Side-chain swaps in a nanobody against a response regulator receiver protein

The target is a response regulator receiver protein from Geovibrionaceae: MAYRILLAEDNEMEQSALKDIFTSEGYQVDSVSNGLFALDKVKDNEYHLIVTDLVMPVSDGIQFLYSLSSLDREIPVIVLTGYDNIENMLSAYQMGAIDVLYKPYDVDKLLDLCRKILENRI

The starting nanobody, numbered sequentially rather than by an antibody scheme, is: QVQLVESGGGLVQPGGSLRLSCAASGFTIDHYIMTWVRQAPGKGPEWIATILISGSAYYDDSTKGRFTISRDNAKNTLYLQMTSLKPEDTALYYCAKEKLGFPPRGPSSFGYRGPGTQVTVSS

The two are predicted to dock like this:
């Protein structure tokens, strides 16, 4: 059994790098560049974890979290966010993100976080 | 079975300090979001602090700078270090294991909580 991750990241280089990292860990990864495409993917596919940038295209990550909450699916979401905005971190947590990591983040910490979340879910 | 047991409350003078503990069993605390909540008589539950799986911590504005949430994963125990206590901090304090997934946040989103420990701040 392989866990499926949806990666939402508008920066093409970051998207490609993370996809390679997750794939090398044995995850099945779909990637999208914005929250609208992410929402479409969630509607058509079952994911065990979502990893999303908060700023994609402007404020789309917050809107994605809000839209996701209305779908009656409990998919854990890790938010990756740029430096220095505690209010955005609190907002992501309040909208239901299971965790938030600041960029630049430690890849090993991200992978450990994914493992902890996925091992405790069916 | 999931259990949460709070301790460390008591009577303390204004300006004093207390460290609350929340011993968890039946699950591993650093695999879940853990939260401290308090409830004063005649008031609804009030969110105090949350520690995420990564260890990032968030605080309500009224306690920010005075309270610190932490955990000891080896002891499977959550802590709330309280300093500069005020009479308005008087309340029943309890810890909660939050639901995983994507629910709305707030006291009603708590999946499991302990019975609490009383903190009373008076001169």
């Amino acid at each position: 059994m392989a866990y499926r991750i949806l990666l939402a990241e508008d920066n093409e280089m970051e998207q490609s790098a993370l996809k390679d990292i997750f794939t090398s860990e044995g995850y099945q990864v779909d990637s999208v560049s914005n929250g609208l495409f992410a929402l479409d993917k969630v509607k058509d596919n079952e994911y065990h974890l979502i990893v999303t940038d908060l700023v994609m295209p402007v404020s789309d990550g917050i809107q994605f979290l809000y839209s996701l909450s209305s779908l009656d699916r409990e998919i854990p979401v890790i938010v990756l966010t740029g430096y220095d905005n505690i209010e955005n971190m609190l907002s992501a947590y309040q909208m239901g993100a299971i965790d938030v990591l600041y960029k630049p983040y430690d890849v090993d910490k991200l992978l450990d976080l994914c493992r902890k979340i996925l091992e405790n879910r069916i | 079975q999931v259990q949460l047991v709070e301790s460390g409350g008591g009577l303390v003078q204004p300006g004093g300090s207390l460290r609350l503990s929340c011993a968890a069993s039946g699950f591993t605390i650093d695999h879940y979001i853990m939260t401290w909540v308090r409830q004063a008589p005649g008031k609804g539950p009030e969110w105090i602090a949350t520690i995420l799986i990564s260890g990032s911590a968030y605080y309500d504005d009224s306690t920010k700078g005075r309270f610190t949430i932490s955990r000891d994963n080896a002891k499977n125990t959550l802590y709330l270090q309280m300093t500069s206590l005020k009479p308005e901090d008087t309340a029943l304090y309890y810890c909660a294991k939050e639901k995983l997934g994507f629910p709305p946040r707030g006291p009603s989103s708590f999946g499991y909580r302990g019975p609490g420990t009383q903190v009373t701040v008076s001169s």

All structures here are models, and every effect on binding is a computed estimate that has not been tested by experiment.

1. What does His31Arg, in the binder's CDR1, do to the starting design? Predicted affinity is much lower. His31 rests against target Lys116, whereas the arginine variant cannot be placed reliably on the target, so its contacts are unknown. A plausible cause is that a long, positively charged side chain is unwelcome beside the lysine, which also forms a salt bridge with binder Asp30. The starting sequence remains the working design.

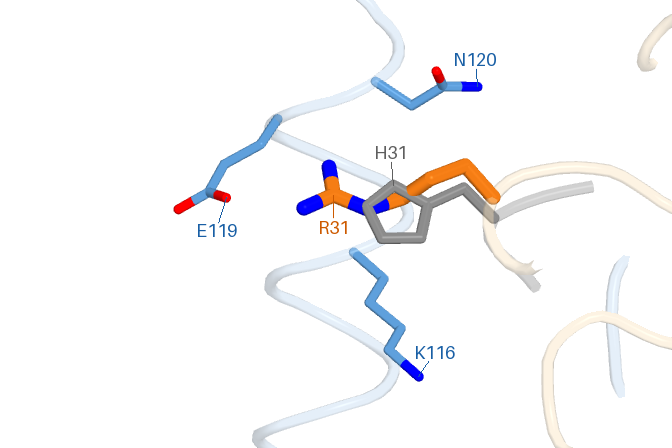
His31Arg is shown near target Lys116, Glu119 and Asn120, with the old side chain in gray, the new one in orange and target residues in blue. Each close-up shows one of several predicted models, with close polar atoms joined by dashes; the description keeps to bonds found in a majority of the models.

2. How does the binder fare with Ile53Phe in CDR2 and Phe102Met in CDR3 together? This variant has far lower predicted affinity. Ile53 fits against target Ile98, Leu113 and Lys116 while its backbone hydrogen-bonds to target Asp99, and Phe102 lies against target Leu65, Leu68, Ser69, Met95 and Gly96. After the swaps, no dependable bound arrangement emerges. A ring may be too bulky at position 53, and flexible methionine may be a poor substitute for a flat ring at 102, but the two effects cannot be separated here. Neither swap is kept.

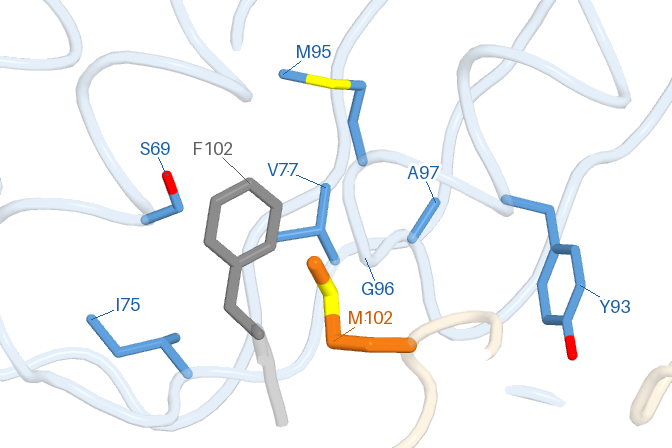
Phe102Met is laid onto the earlier design's pose, among target residues including Ser69, Val77, Met95 and Gly96.

3. What follows from shortening a CDR3 side chain with Leu100Val? Predicted affinity is about the same. Leu100 sits against target Ile98 and Asn120, while valine, one carbon smaller, gives up those contacts and only grazes target Arg121. This suggests that the leucine's packing contributes little, at least when another nonpolar residue takes its place. The working design retains Leu100.

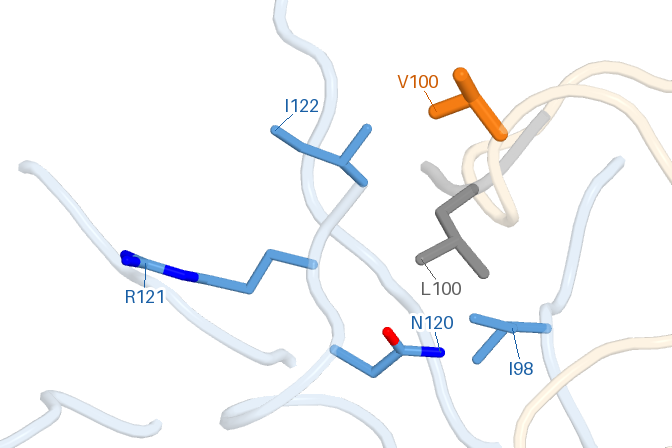
Leu100Val is shown with target Ile98, Asn120, Arg121 and Ile122.

4. What happens when the binder takes two polar swaps, Ile53Asn in CDR2 and Leu100Asp in CDR3? The result is much lower predicted affinity. Both original side chains touch target Ile98, with Ile53 also reaching target Leu113 and Lys116, and Leu100 reaching target Asn120. The variant's position on the target is too uncertain to assign new contacts. Burying an amide or a carboxylate against nonpolar atoms means shedding water with little in return, which could explain the loss, though neither swap can be singled out. Both are dropped.

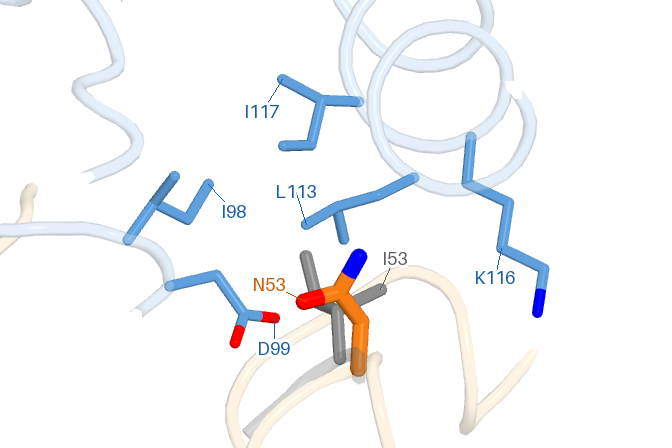
Ile53Asn is overlaid on the earlier design's pose beside target Ile98, Asp99, Leu113, Lys116 and Ile117.

5. How does Ser54Arg in CDR2 compare with the working design? Its predicted affinity is far lower. Ser54 hydrogen-bonds to target Asp99 through both its backbone and its hydroxyl. Arginine might seem a natural partner for an aspartate, yet the variant yields no trustworthy complex. The likely lesson is that this close-range hydrogen bonding depends on a short side chain, and an opposite charge cannot make up for a poor fit. Serine stays.

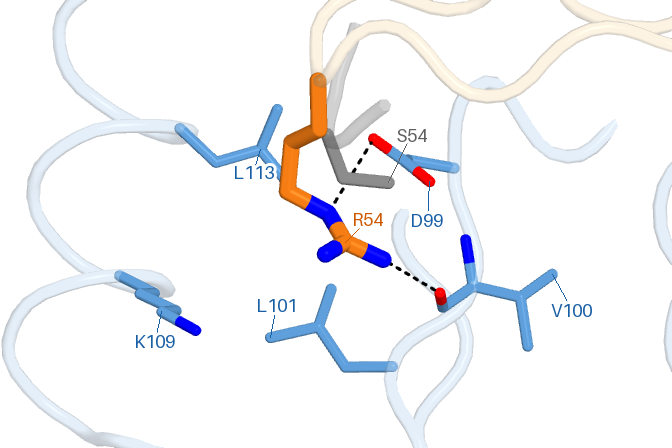
Ser54Arg is shown with target Asp99, Val100, Leu101, Lys109 and Leu113.

6. What is the effect of removing a hydroxyl from CDR2 with Tyr58Phe? Predicted affinity is higher. Tyr58 leans on Met89 and Leu90 in a target helix, and phenylalanine keeps those contacts while adding Ile86 and Tyr93 of the same helix. This face is largely hydrophobic, so a ring with no polar tip to satisfy can probably settle along it more fully. Phe58 becomes part of the working design.

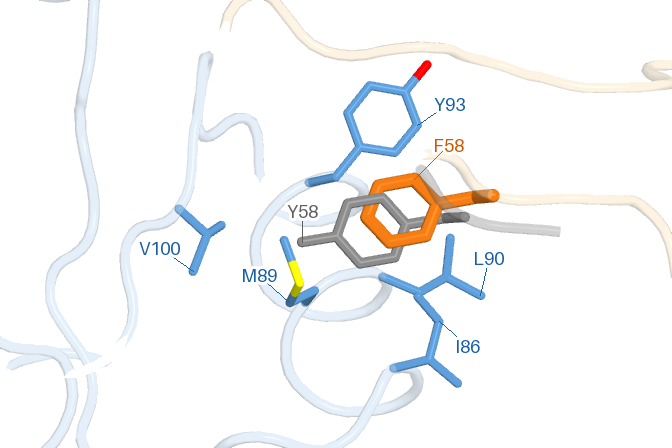
Tyr58Phe is shown with target Ile86, Met89, Leu90, Tyr93 and Val100.

7. Where does Arg105Ser, in CDR3, leave the binder? Predicted affinity is essentially unchanged. Arg105 lies along target Tyr93, Gln94 and Gly96, makes a backbone-to-backbone hydrogen bond with Gln94, and hydrogen-bonds to the backbone of target Ala97. Serine keeps only a glancing contact with Tyr93. The contacts alone do not explain why so little changes, although the cost of desolvating and immobilizing an arginine may offset what it gains. The working design keeps Arg105.

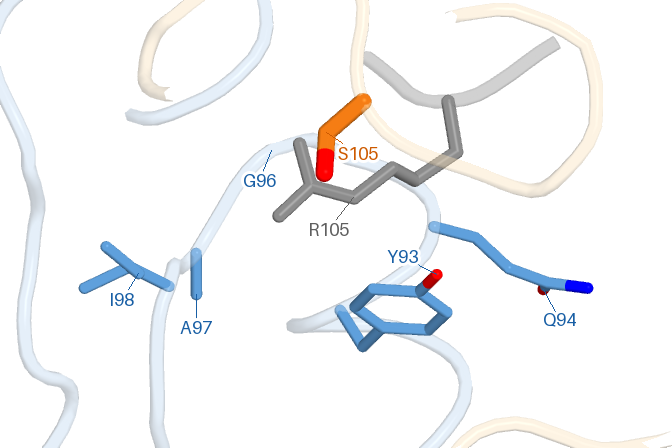
Arg105Ser is shown with target Tyr93, Gln94, Gly96, Ala97 and Ile98.

8. With Phe58 now in the same loop, what does Ser54Arg do? Once again, predicted affinity is much lower. Ser54 still holds target Asp99 by backbone and side-chain hydrogen bonds in the working design, and the arginine variant again has no well-defined place on the target. The extra packing at binder position 58 apparently cannot compensate for disturbing this part of CDR2, and the swap is discarded.

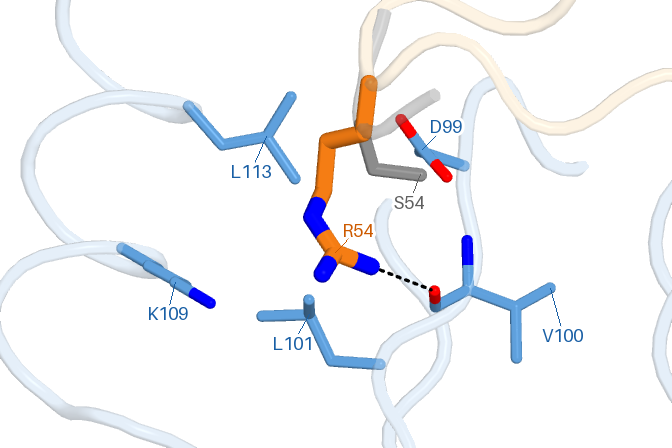
Ser54Arg appears beside target residues including Asp99, Leu101 and Lys109.

9. What about the opposite charge at that CDR2 position, Ser54Asp? Predicted affinity is far lower here too. The swap replaces a hydroxyl that can donate a hydrogen bond to target Asp99 with a carboxylate that ordinarily cannot, and that would repel it. This is an inference, since the modelled complex is unreliable. With both charges faring poorly, the simplest reading is that the site prefers a small, neutral donor. Ser54 is retained.

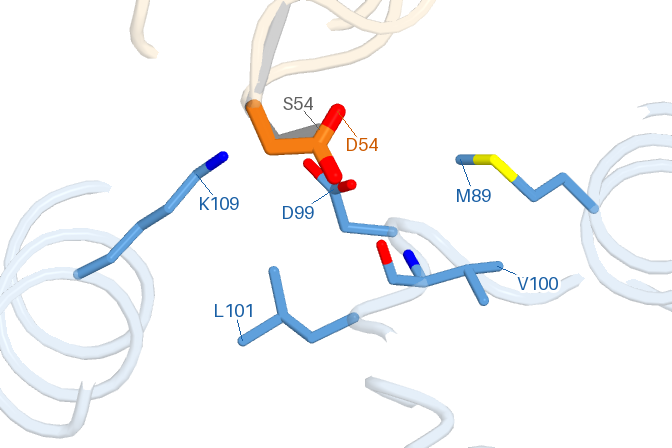
Ser54Asp is laid onto the earlier design's pose near target Met89, Asp99, Val100, Leu101 and Lys109.

10. How does the working design respond to Phe58Asn in CDR2? The swap leaves predicted affinity much lower. Phe58 spans target Ile86, Met89, Leu90 and Tyr93, and with asparagine the model cannot settle on how the binder sits. A short polar amide would cover little of this hydrophobic face. Phenylalanine ahead of tyrosine, with asparagine far behind, is consistent with a need for a broad nonpolar surface. Phe58 stays.

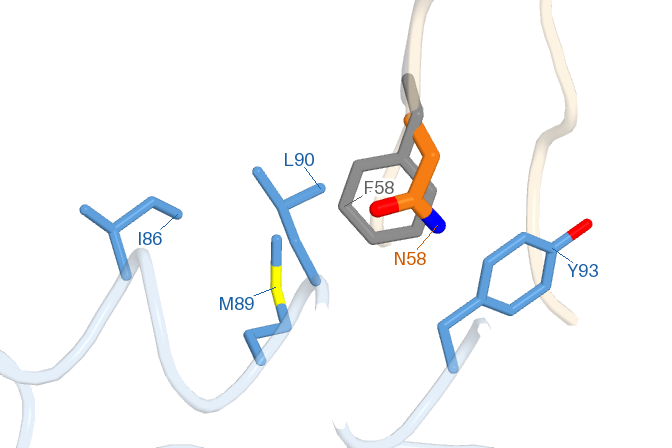
Phe58Asn is shown with target Ile86, Met89, Leu90 and Tyr93.

11. What does Ile53Tyr in CDR2 do as a single swap? It gives far lower predicted affinity. In the working design, Ile53 nestles among target Ile98, Leu113, Lys116 and Ile117, between a strand and a helix, with its backbone hydrogen-bonded to target Asp99. No reliable contacts can be read for tyrosine, but its large, rigid ring may overfill the space and pull that backbone away. This variant shows that a change at position 53 alone can produce a large predicted loss, so the earlier paired variants say little about Phe102Met or Leu100Asp. Isoleucine is kept.

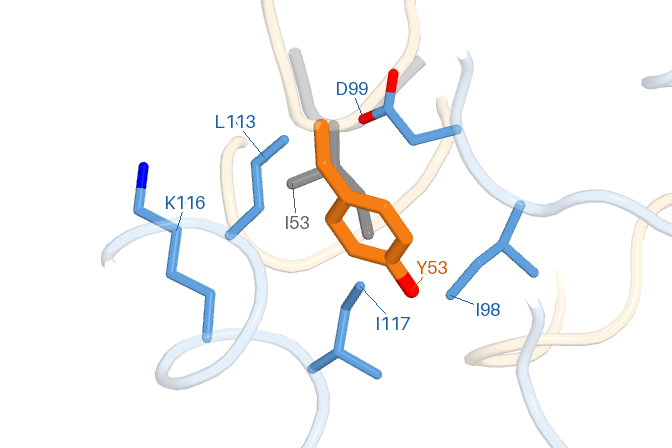
Ile53Tyr is shown with target Ile98, Asp99, Leu113, Lys116 and Ile117.

12. What comes of trading charge for a nonpolar side chain with Arg105Leu in CDR3? Predicted affinity holds roughly level. Leucine still lies against target Tyr93 and Gln94 but loses the arginine's contact with target Gly96 and its hydrogen bonds to the target backbone. Meanwhile, binder Pro104 comes into contact with Tyr93. The new packing might offset the losses, but because serine is also tolerated, it is more likely that little depends on this side chain. The working design is unchanged.

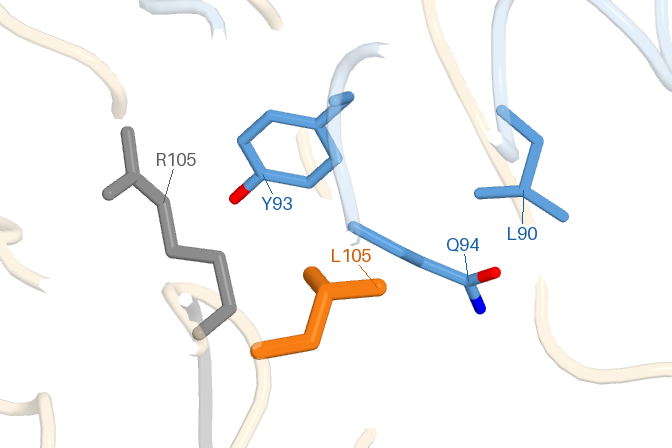
Arg105Leu is shown with the old binder laid onto the new pose, beside target Leu90, Tyr93 and Gln94.

13. What is the combined effect of Lys99Pro and Gly111Asp, near opposite ends of the binder's CDR3? Together they give higher predicted affinity. Neither position is in consistent contact with the target before or after, so direct contacts do not explain the gain. Proline restricts the backbone and replacing glycine removes flexibility, which might steady the loop in its bound shape. The pair also makes the binder's net charge more negative. Neither swap can be credited alone, and both are carried into the working design.

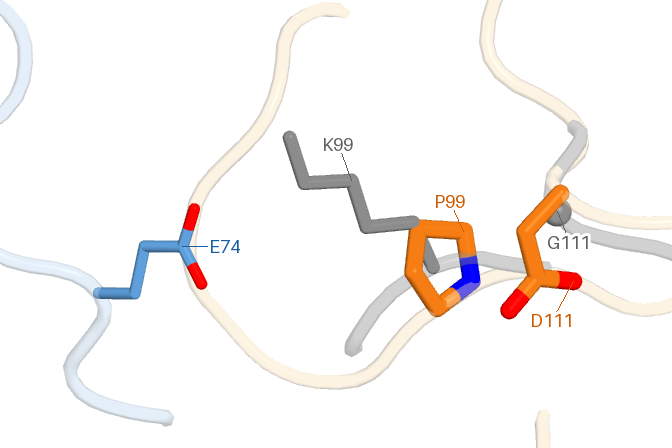
Lys99Pro and Gly111Asp are shown with target Glu74.

14. How does adding a methyl group with Ser56Thr in CDR2 turn out? Predicted affinity is higher than for the working design. Threonine, like serine, only brushes target Met89 and Val100. Elsewhere, binder Arg105 gains a backbone-to-backbone hydrogen bond with target Gln94 and loses hydrogen bonds to the backbones of target Tyr93 and Ala97. These shifts offer no clear explanation, though a branched side chain could help hold CDR2 in shape. Thr56 is carried forward.

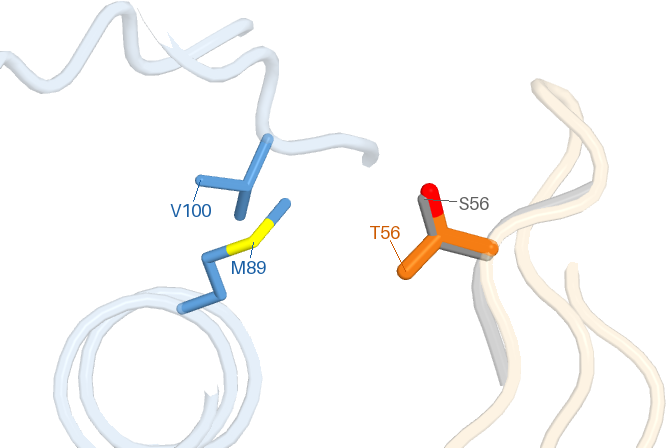
Ser56Thr is shown with target Met89 and Val100.

15. What happens with two neighboring basic residues in CDR2, from Leu52Lys and Ile53Arg? Predicted affinity ends up much lower. Leu52 rests on target Tyr93 and Asp99, while Ile53 fills the space by target Ile98, Leu113, Lys116 and Ile117 and hydrogen-bonds to Asp99 through its backbone. The variant finds no convincing fit to the target. Long charged side chains probably suit this largely nonpolar packing poorly, even with an aspartate nearby, but each swap's share is unknown. Neither is adopted.

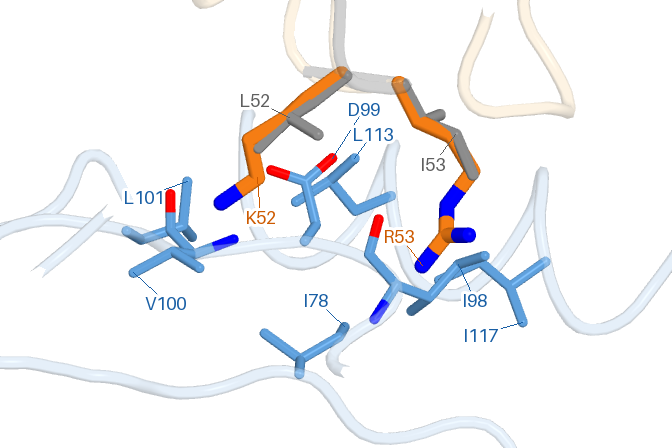
Leu52Lys and Ile53Arg are overlaid on the earlier design's pose among target residues including Ile98, Asp99, Leu113 and Ile117.

The best design overall is variant 14, which carries Ser56Thr, Tyr58Phe, Lys99Pro and Gly111Asp. Its predicted affinity is far higher than that of the starting nanobody, and its interface is modelled with confidence.

Its sequence is: QVQLVESGGGLVQPGGSLRLSCAASGFTIDHYIMTWVRQAPGKGPEWIATILISGTAFYDDSTKGRFTISRDNAKNTLYLQMTSLKPEDTALYYCAKEPLGFPPRGPSSFDYRGPGTQVTVSS

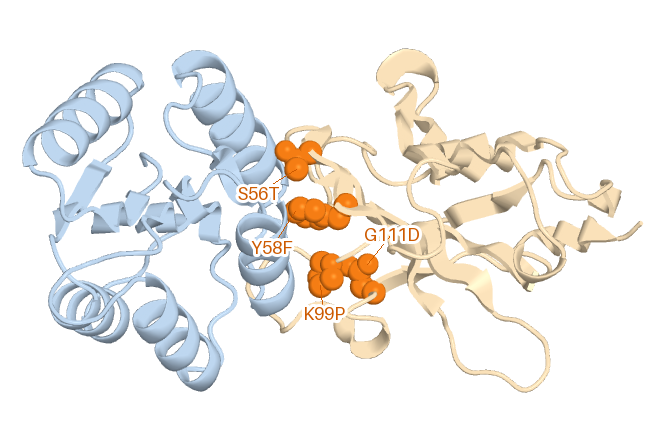
The whole final complex is shown with the target in pale blue, the binder in pale orange and the side chains that differ from the start as orange spheres.

The clearest predicted preferences of this target concern the binder's CDR2. The predictions favor a compact aliphatic side chain, isoleucine, at position 53 between target Ile98 and the helix bearing Leu113 and Ile117. They favor a small neutral hydrogen-bond donor, serine, at 54 beside target Asp99, and a nonpolar ring, phenylalanine, at 58 along target Ile86, Met89, Leu90 and Tyr93. In CDR1 they prefer histidine to arginine at 31, where the final model has it touching target Lys116 and hydrogen-bonding to target Asn120.

Other binder residues complete the modelled interface, although none is swapped alone. Asp30 forms a salt bridge with target Lys116, and Tyr32 meets target Asn120. Binder Ile33 and Leu52 flank target Tyr93, to which binder Thr50 and Glu98 hydrogen-bond. Binder Phe102 covers the patch around target Leu65, Leu68, Val77 and Met95.

Binder position 100 tolerates valine, and 105 tolerates serine or leucine, despite the contacts lost. The predictions also favor Thr56 and the pairing of Pro99 with Asp111 in the binder, which have little or no contact with the target. They argue against arginine at 31, a bulky ring such as tyrosine at 53, either charge at 54 and a small polar residue at 58. Polar or charged residues at 52, 53 and 100 also look risky, though that evidence comes only from paired swaps.